Engineer: The target is a heavy-metal-associated domain-containing protein from Micromonosporaceae, possibly just one domain of it: MHEAVTYHLIVSGLSGVLDAVSVNDTLQGLPGVHHAHTSARTGRCVVDADPTTCDPQQLATALTIAGYPTEVEHP

The starting antibody Fv, numbered sequentially along each chain, is: VH: EVKLLESGGGLVKPGGSLKLSCTASGISLGTKATSWVRQIPEKRLEWVASISTGDSTNYPDSVAGRFTISRDNVRNILYLQMSSLRSEDTALYYCARIDSLAYWGQGTLVTVSS VL: DIVMTQAAFSNPVTLGTSASISCRSTKSLADYDGDIDLYWYLQKPGQSPQLLIYQNSKRASGVPNRFSSSGSGTDFTLRISRVEAEDVGVYYCAQAYTFPITFGGGTKLEIK

Here is the predicted structure of the unmutated complex.
């Protein structure tokens, strides 16, 4: 089992808690993501992931395509 | 000021279909996530669908594959297309925002009975 | 799924005194930033639910400061100081930590 790493993202376009939960659900459906949680208040998103399968820029791109402009924070 | 008004409820047989509408005024539905929540009279509330600002949709297992939420941002109307209806779907259906800017409609009654 | 549990009735209270309503979740609702995705709604007789508290600590617009919520993790309490006759109704907790969004069974506030 590879050790998980933590990625940090900044998510825009959140208008409330249901958008934040939708972002988490989207990320958790992607390969290599173990857990994701997004603050509706700040847009900070914390992703626990397998770094051999999952790249933080790919996560940001997936969310941006899903309608939530997203950037990698603190790579 | 802000009003959500549900319509389209009624009596339908098991296996049937029904489309609910929610007309919004005073707010734009496209700017925030919006949900359908149902309530069996004098009993618990159950979330049944949400559509996010980014148009992602989510459903609980109890209705997944049978219900479809959609939104017309030009007409400012939220929809719930229900199919393969069962007796346990009988409830008062609310159009709602359940976040910090919460608004709930008055509800529209759906009765599923032979 | 996260199950939210409430007692169906509160202890009856005298007008002008305090009431407490409890809610428990089967999983922690605390996020990485320390926000708690716990919500309280009031359904007055014959009305739709209305939001009282969001994220366990924030009062919705127009909600008086005699309503407050406390707790962490899995145990939460809505406190109502100086209960008024208009506070009668059923109080629901809900979580928005993960899908499916789930509600408690509701607690009816009774006035003695």

Analyst: All structures and effects on binding here are computational judgments drawn from predicted interfaces, not measurements.

Engineer: The first trial pairs H:N58Y with H:D99S in the heavy chain. H:Asn58 hydrogen-bonds to the target's Asp25, while H:Asp99 rests against its Gly16 and bonds to its Val17 backbone. What happens?

Analyst: The pair is predicted to be deleterious, and the binder shifts pose. H:Tyr58 lies against the target's Val21, and H:Ser99 only grazes Ser15 and Asp19. Losing the polar anchors may explain it, though neither substitution can be blamed alone.

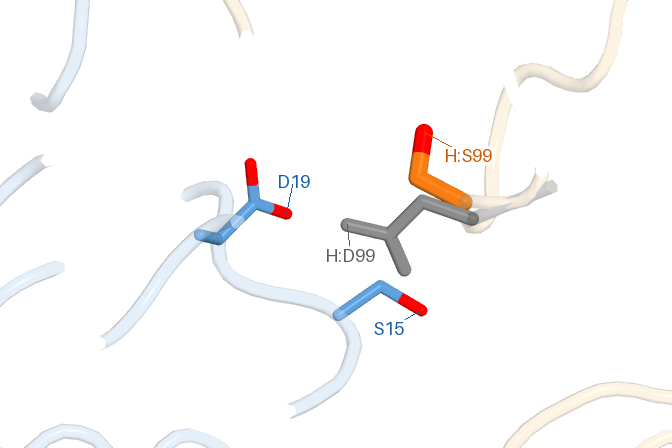
H:D99S near the target's Ser15 and Asp19, with the old binder overlaid on the new pose, the old side chain gray, the new one orange and target residues blue. Throughout, dashed lines are the polar contacts of just the one model drawn; the description keeps to bonds found in a majority of the models.

Engineer: In the light chain, L:Asp33 hydrogen-bonds to the target's Ser39 and Thr42 and forms a salt bridge with Arg44. What about L:D33R?

Analyst: Predicted binding is weaker. The pose changes, leaving L:Arg33 skimming the target's Val11, Ser12 and Gly13. A positive charge is probably unwelcome beside Arg44.

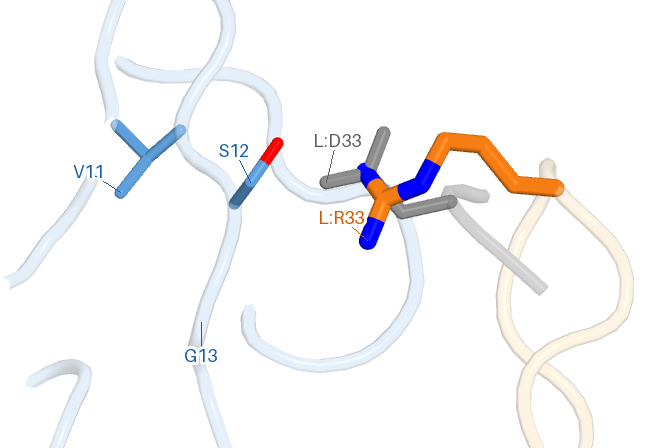
L:D33R with the target's Val11, Ser12 and Gly13, the old binder overlaid on the new pose.

Engineer: Next come L:Y97M and L:F99N together. L:Tyr97 contacts the target's His37, and L:Phe99 covers its Val21 and Asp25.

Analyst: This scores below the incumbent, still the starting design. Both new residues keep those partners, and L:Asn99 adds a hydrogen bond to Asp25, but H:Thr31 and H:Lys32 lose theirs to the target's Ser15. The smaller, nonaromatic side chains may seat the binder less well.

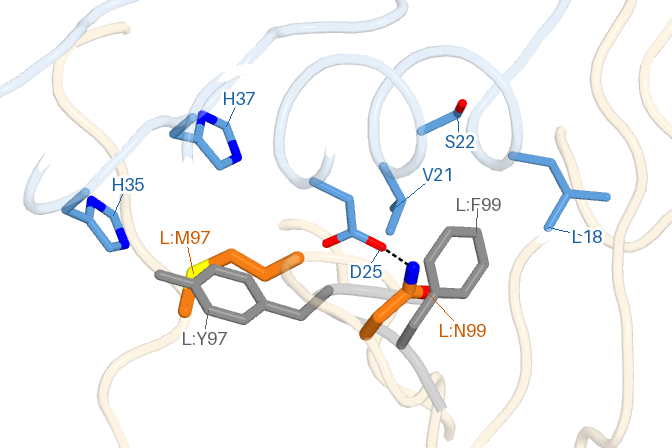
L:F99N and L:Y97M with the target's Leu18, Val21, Ser22, Asp25, His35 and His37.

Engineer: How about H:K32V with H:D99L? The old residues hydrogen-bond to the target's backbone at Ser15 and Val17, respectively.

Analyst: The combination is computed to be unfavorable. No reliable binding arrangement emerges, so the new contacts are unknown. Neither hydrocarbon side chain can hydrogen-bond, which may matter beside exposed backbone.

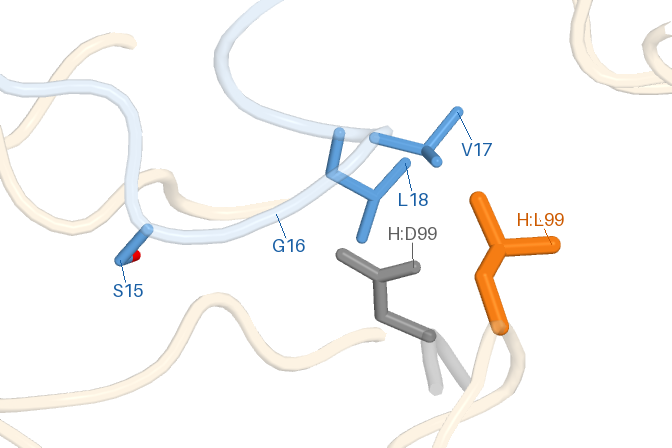
H:D99L beside the target's Ser15, Gly16, Val17 and Leu18.

Engineer: H:Gly54, in CDR-H2, only brushes the target's Ala66 and Tyr68. What does H:G54A do?

Analyst: It is predicted to be beneficial and joins the incumbent. H:Ala54 settles against the target's Gly67 and Tyr68. The added methyl group probably fills a small gap, and alanine may also make the loop less flexible.

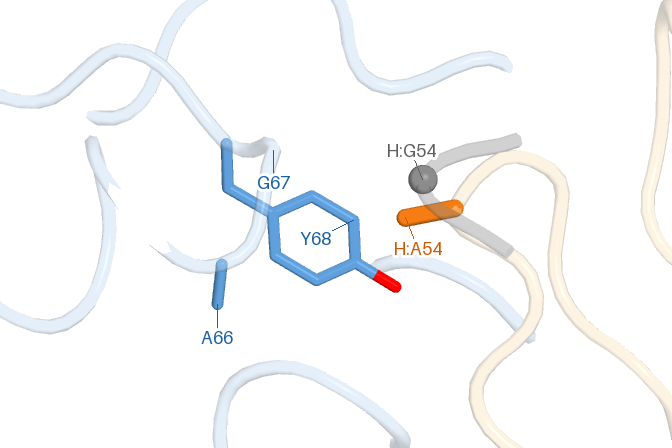
H:G54A with the target's Ala66, Gly67 and Tyr68.

Engineer: And L:Y97N, replacing the ring that lies against the target's His37?

Analyst: Predicted binding weakens. L:Asn97 makes only glancing contact with the target's Val21 and His37. A short amide seems unable to supply the broad surface that tyrosine offers the histidine.

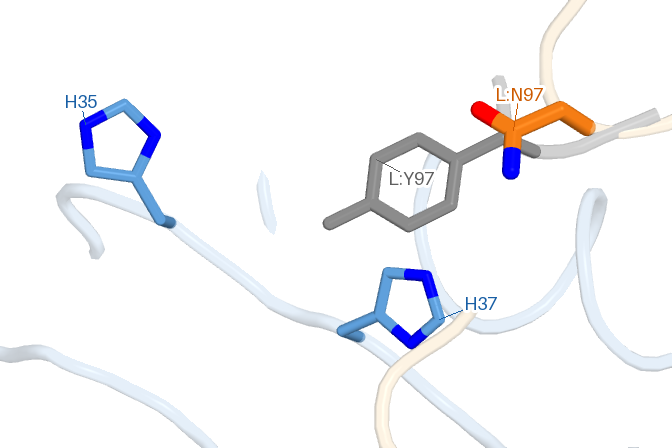
L:Y97N near the target's His35 and His37.

Engineer: In CDR-H3, H:Ile98 presses against the target's Leu18. How does H:I98G fare?

Analyst: It is predicted to be severely damaging. H:Gly98 hardly reaches Leu18, and although H:Asp99 gains contacts there, H:Thr31 loses its backbone bond to the target's Ser15. Removing the side chain probably leaves a hydrophobic cavity and loosens the loop.

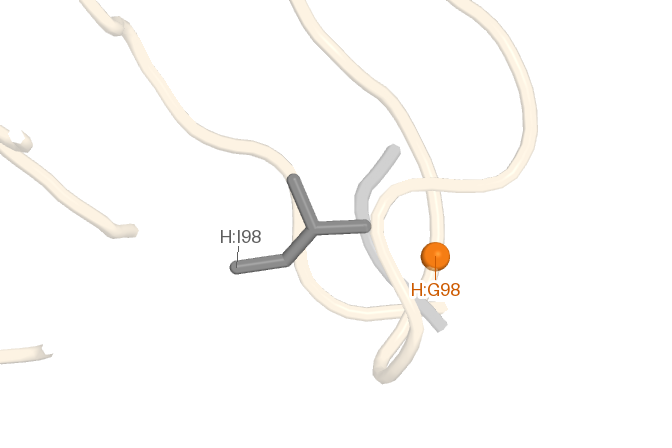
H:I98G, with the old binder overlaid on the new pose and no target residue close enough to draw.

Engineer: In the incumbent, L:Tyr32 of CDR-L1 touches the target's His8 and Val46. What if it loses its hydroxyl through L:Y32F?

Analyst: That scores above the incumbent and is carried forward. L:Phe32 lies across the target's His37, Arg44 and Val46, and L:Asp33 gains a backbone hydrogen bond to Arg41. Without a hydroxyl to accommodate, the ring may sit more snugly on these strands.

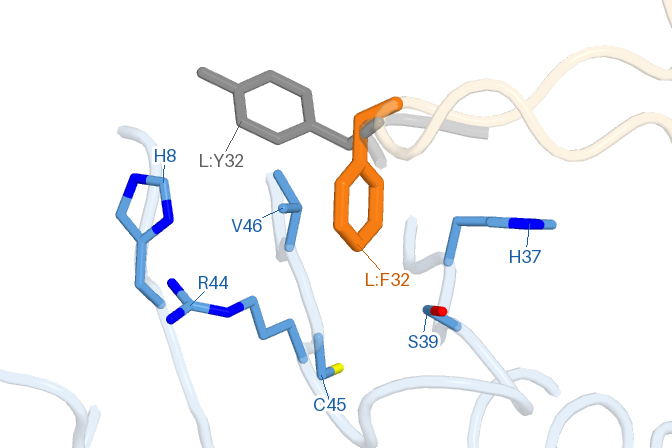
L:Y32F with the target's His8, His37, Ser39, Arg44, Cys45 and Val46.

Engineer: Now H:D99Q, on its own. The aspartate still touches the target's Gly16 and bonds to the Val17 backbone.

Analyst: Predicted binding is much weaker. H:Gln99 leans on the target's Val17 and Leu18 without that bond, and H:Lys32 loses its bond to Ser15. This loop appears to need a short carboxylate, which would also fit the earlier paired trials with serine and leucine.

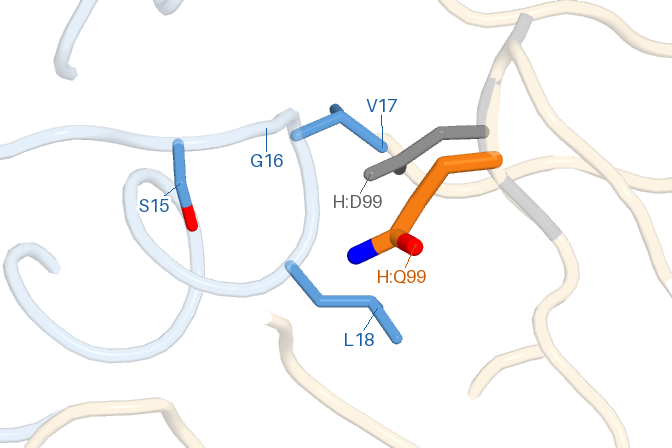
H:D99Q beside the target's Ser15, Gly16, Val17 and Leu18.

Engineer: H:Thr53 sits against the target's Asp19, hydrogen-bonding through both backbone and side chain. What comes of H:T53V?

Analyst: The substitution is computed to be highly unfavorable. H:Val53 retains only the backbone bond. Valine is nearly the same shape as threonine, so the likely cause is a methyl group facing the carboxylate where a hydroxyl used to satisfy it.

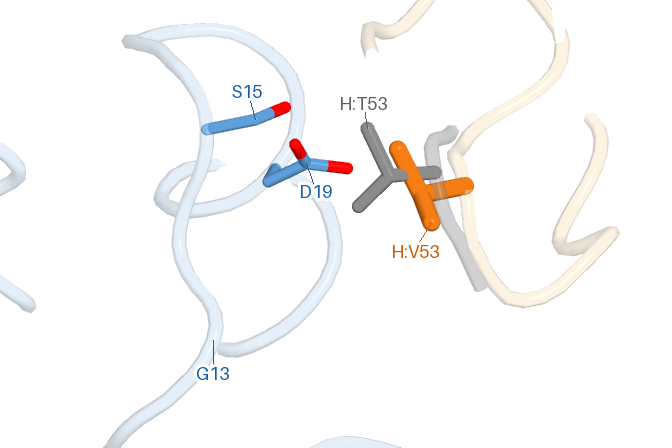
H:T53V with the target's Gly13, Ser15 and Asp19.

Engineer: H:Ala33 contacts the target's Leu18. What is the prediction for H:A33L?

Analyst: Strongly deleterious. The binder has no dependable placement, so contacts cannot explain the result. One inference is that alanine already fills the available space and leucine crowds it.

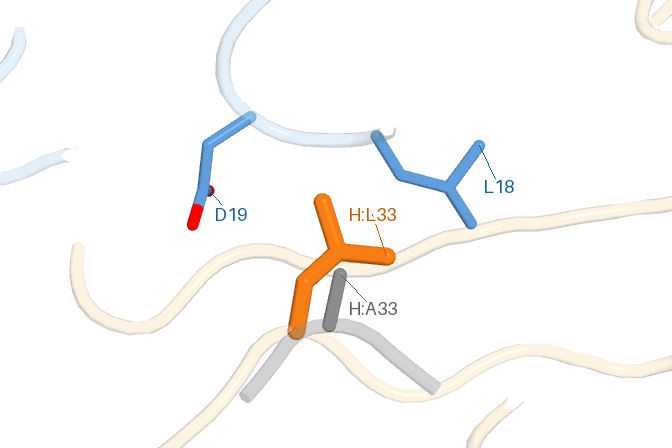
H:A33L near the target's Leu18 and Asp19.

Engineer: L:Phe99 now spans the target's Val21, Ser22 and Asp25. How does L:F99V compare?

Analyst: It scores far below the incumbent. Of those partners, L:Val99 reaches only Val21, and across the interface H:Asp99 loses its bond to the target's Val17. Hydrophobicity alone seems insufficient; covering this helix face probably takes a large side chain, consistent with the paired asparagine trial.

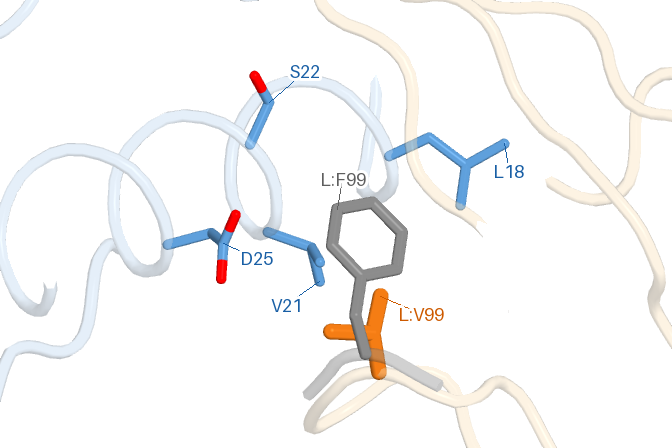
L:F99V with the target's Leu18, Val21, Ser22 and Asp25.

Engineer: L:Asp35 forms a salt bridge with the target's Arg41. What follows from L:D35Y?

Analyst: The change is predicted to be very damaging. L:Tyr35 lies against Arg41, but the charge pairing is gone, as is the bond from H:Asp99 to the target's Val17. A ring appears to be a poor replacement for the acid here.

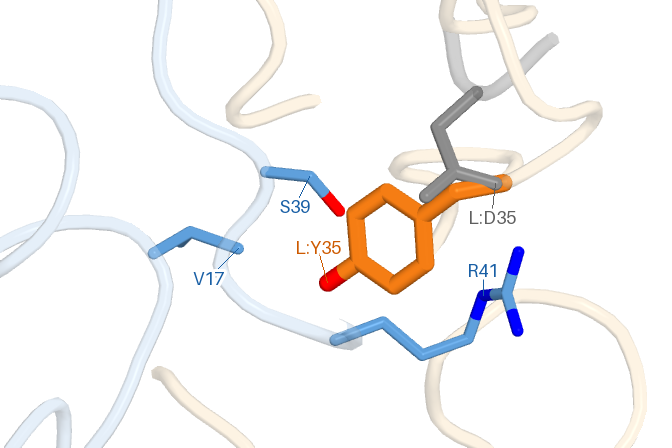
L:D35Y with the target's Val17, Ser39 and Arg41.

Engineer: The next trial combines H:S52V and L:A96I. H:Ser52 hydrogen-bonds to the target's Tyr68, and L:Ala96 touches its Val17.

Analyst: Predicted binding is stronger, and both substitutions enter the incumbent. H:Val52 gives up that bond and nestles against the target's Leu18, Asp19 and Ser22, while L:Ile96 contacts Val17 and Leu18. L:Phe99 now reaches Leu18 too, and L:Asp33 bonds to His37. Fuller burial of Leu18 is a plausible reason, but the credit cannot be divided.

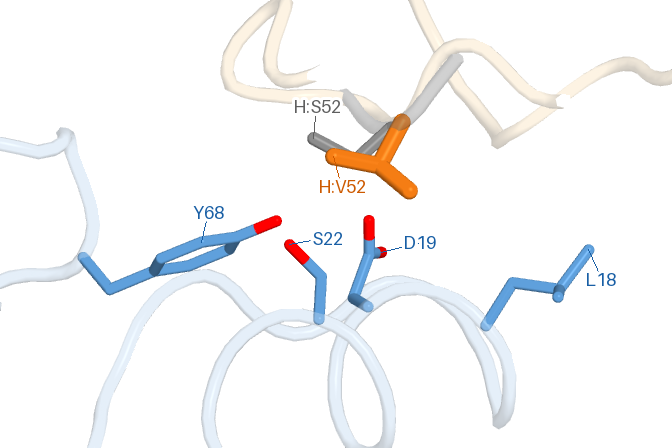
H:S52V with the target's Leu18, Asp19, Ser22 and Tyr68.

Engineer: L:Asp31 now hydrogen-bonds to the target's His35 and rests against His37. What about L:D31Y?

Analyst: It is computed to be unfavorable. L:Tyr31 bonds to the target's Asn24 and touches Thr38 instead. L:Asp33 gains a salt bridge to Arg41 but loses its backbone bond there and its bond to His37. The bulky ring may disturb how the loop fits.

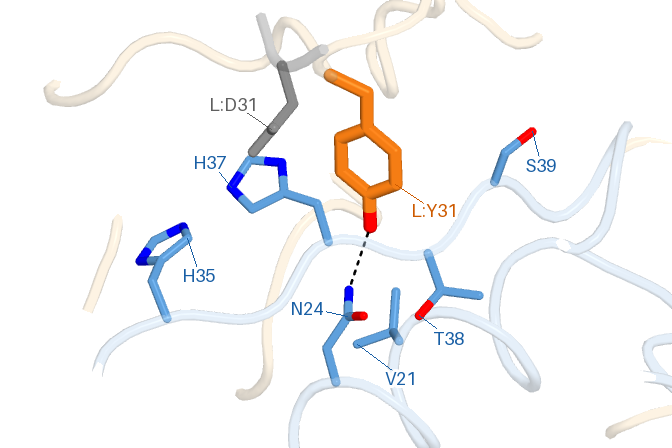
L:D31Y with the target's Val21, Asn24, His35, His37, Thr38 and Ser39.

Engineer: And L:D31N with L:D33A? L:Asp31 meets those same histidines, while L:Asp33 bonds to the target's His37 and Ser39 and, through its backbone, Arg41.

Analyst: Together they score below the incumbent. L:Asn31 bonds to His37 rather than His35, and L:Ala33 keeps only the backbone bond, though L:Asp35 picks up Ser39. Removing acids near the target's histidines and arginines probably costs attraction, but their separate shares are unknown.

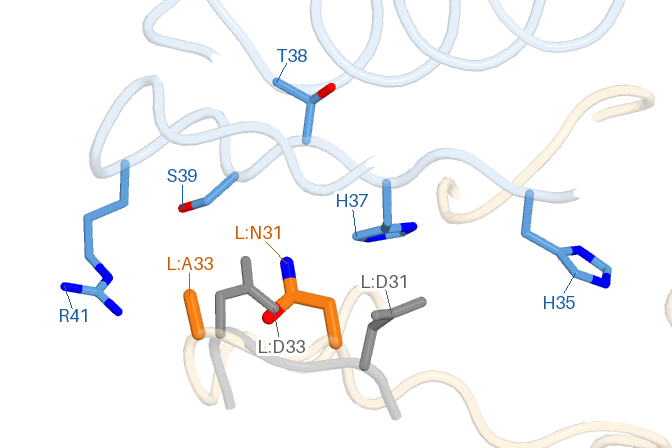
L:D33A and L:D31N with the target's His35, His37, Thr38, Ser39 and Arg41.

Engineer: L:Phe32 lies over the target's His37, Arg44 and Val46. How does L:F32L do?

Analyst: Predicted binding is weaker. L:Leu32 retains only Val46. L:Asp31 and L:Asp33 lose their histidine bonds, and L:Asp37 comes away from the target's Val17, suggesting that the ring helps position the whole loop.

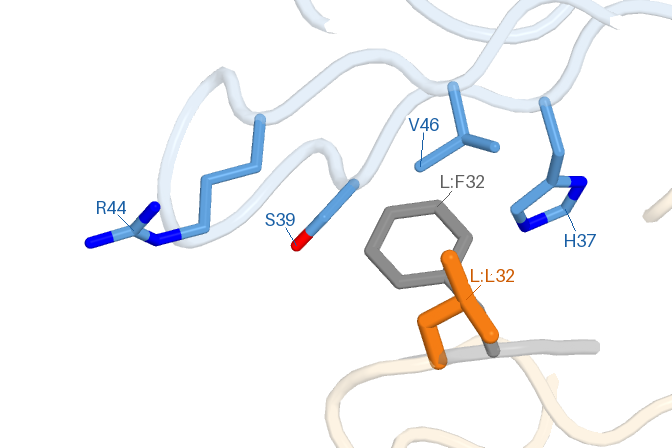
L:F32L with the target's His37, Ser39, Arg44 and Val46.

Engineer: And L:F32I, replacing that same ring over the target's His37, Arg44 and Val46?

Analyst: It is predicted to be deleterious. L:Ile32 keeps those partners, so its own contacts do not explain the drop. The neighboring aspartates suffer the same losses as with leucine, however, hinting that a flat ring supports the loop better than a branched chain.

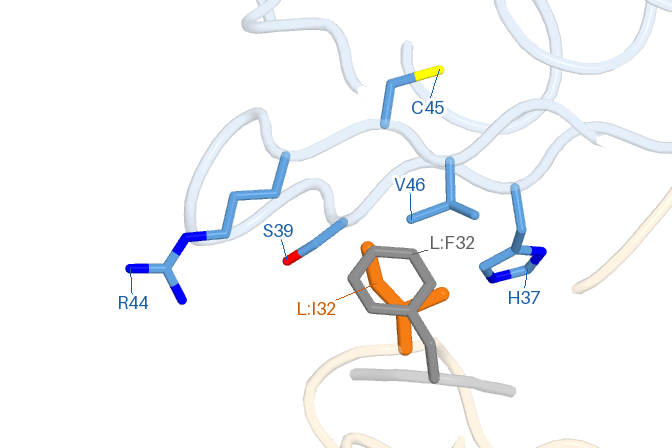
L:F32I with the target's His37, Ser39, Arg44, Cys45 and Val46.

Engineer: Which design comes out best overall?

Analyst: The one carrying H:S52V, H:G54A, L:Y32F and L:A96I. Its interface is confidently modelled, and its predicted binding is far stronger than the starting design's. Its sequence is: VH: EVKLLESGGGLVKPGGSLKLSCTASGISLGTKATSWVRQIPEKRLEWVASIVTADSTNYPDSVAGRFTISRDNVRNILYLQMSSLRSEDTALYYCARIDSLAYWGQGTLVTVSS VL: DIVMTQAAFSNPVTLGTSASISCRSTKSLADFDGDIDLYWYLQKPGQSPQLLIYQNSKRASGVPNRFSSSGSGTDFTLRISRVEAEDVGVYYCAQIYTFPITFGGGTKLEIK

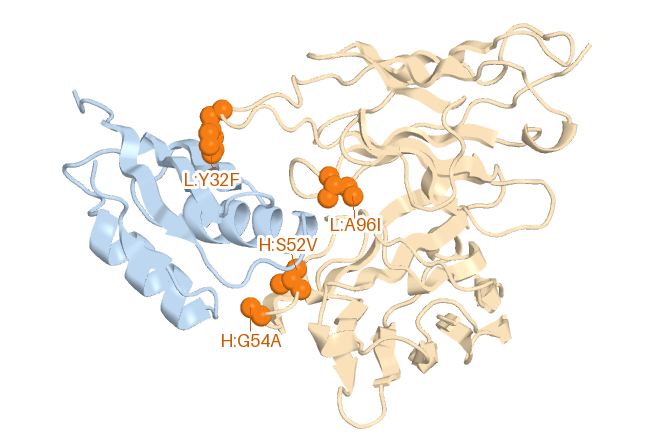
The whole final complex, with the target pale blue, the binder pale orange and side chains that differ from the start as orange spheres.

Engineer: So what does this target want from a binder?

Analyst: The predictions favor a close hydrophobic fit around the target's Val17 and Leu18, supplied by H:Ile98, a small H:Ala33, L:Ile101, and the jointly introduced H:Val52 and L:Ile96. They favor the large L:Phe99 along that helix and the methyl of H:Ala54 against the target's Gly67 and Tyr68.

Around this core, they favor precise polar partners: the H:Thr53 hydroxyl for the target's Asp19 and the H:Asp99 carboxylate for its Val17 backbone. H:Lys32 and H:Asn58 also keep their bonds to the target's Ser15 and Asp25, though neither is varied alone.

On the target's strands and the nearby Arg41, the preference is for rings at L:Phe32 and L:Tyr97, with acids at L:Asp31, L:Asp33 and L:Asp35 facing the histidines, Ser39 and Arg41.

The predictions argue against reversing charge there, trading those rings for smaller side chains, hollowing out or crowding the pocket around Leu18, and removing the hydroxyl of H:Thr53 or the carboxylate of H:Asp99.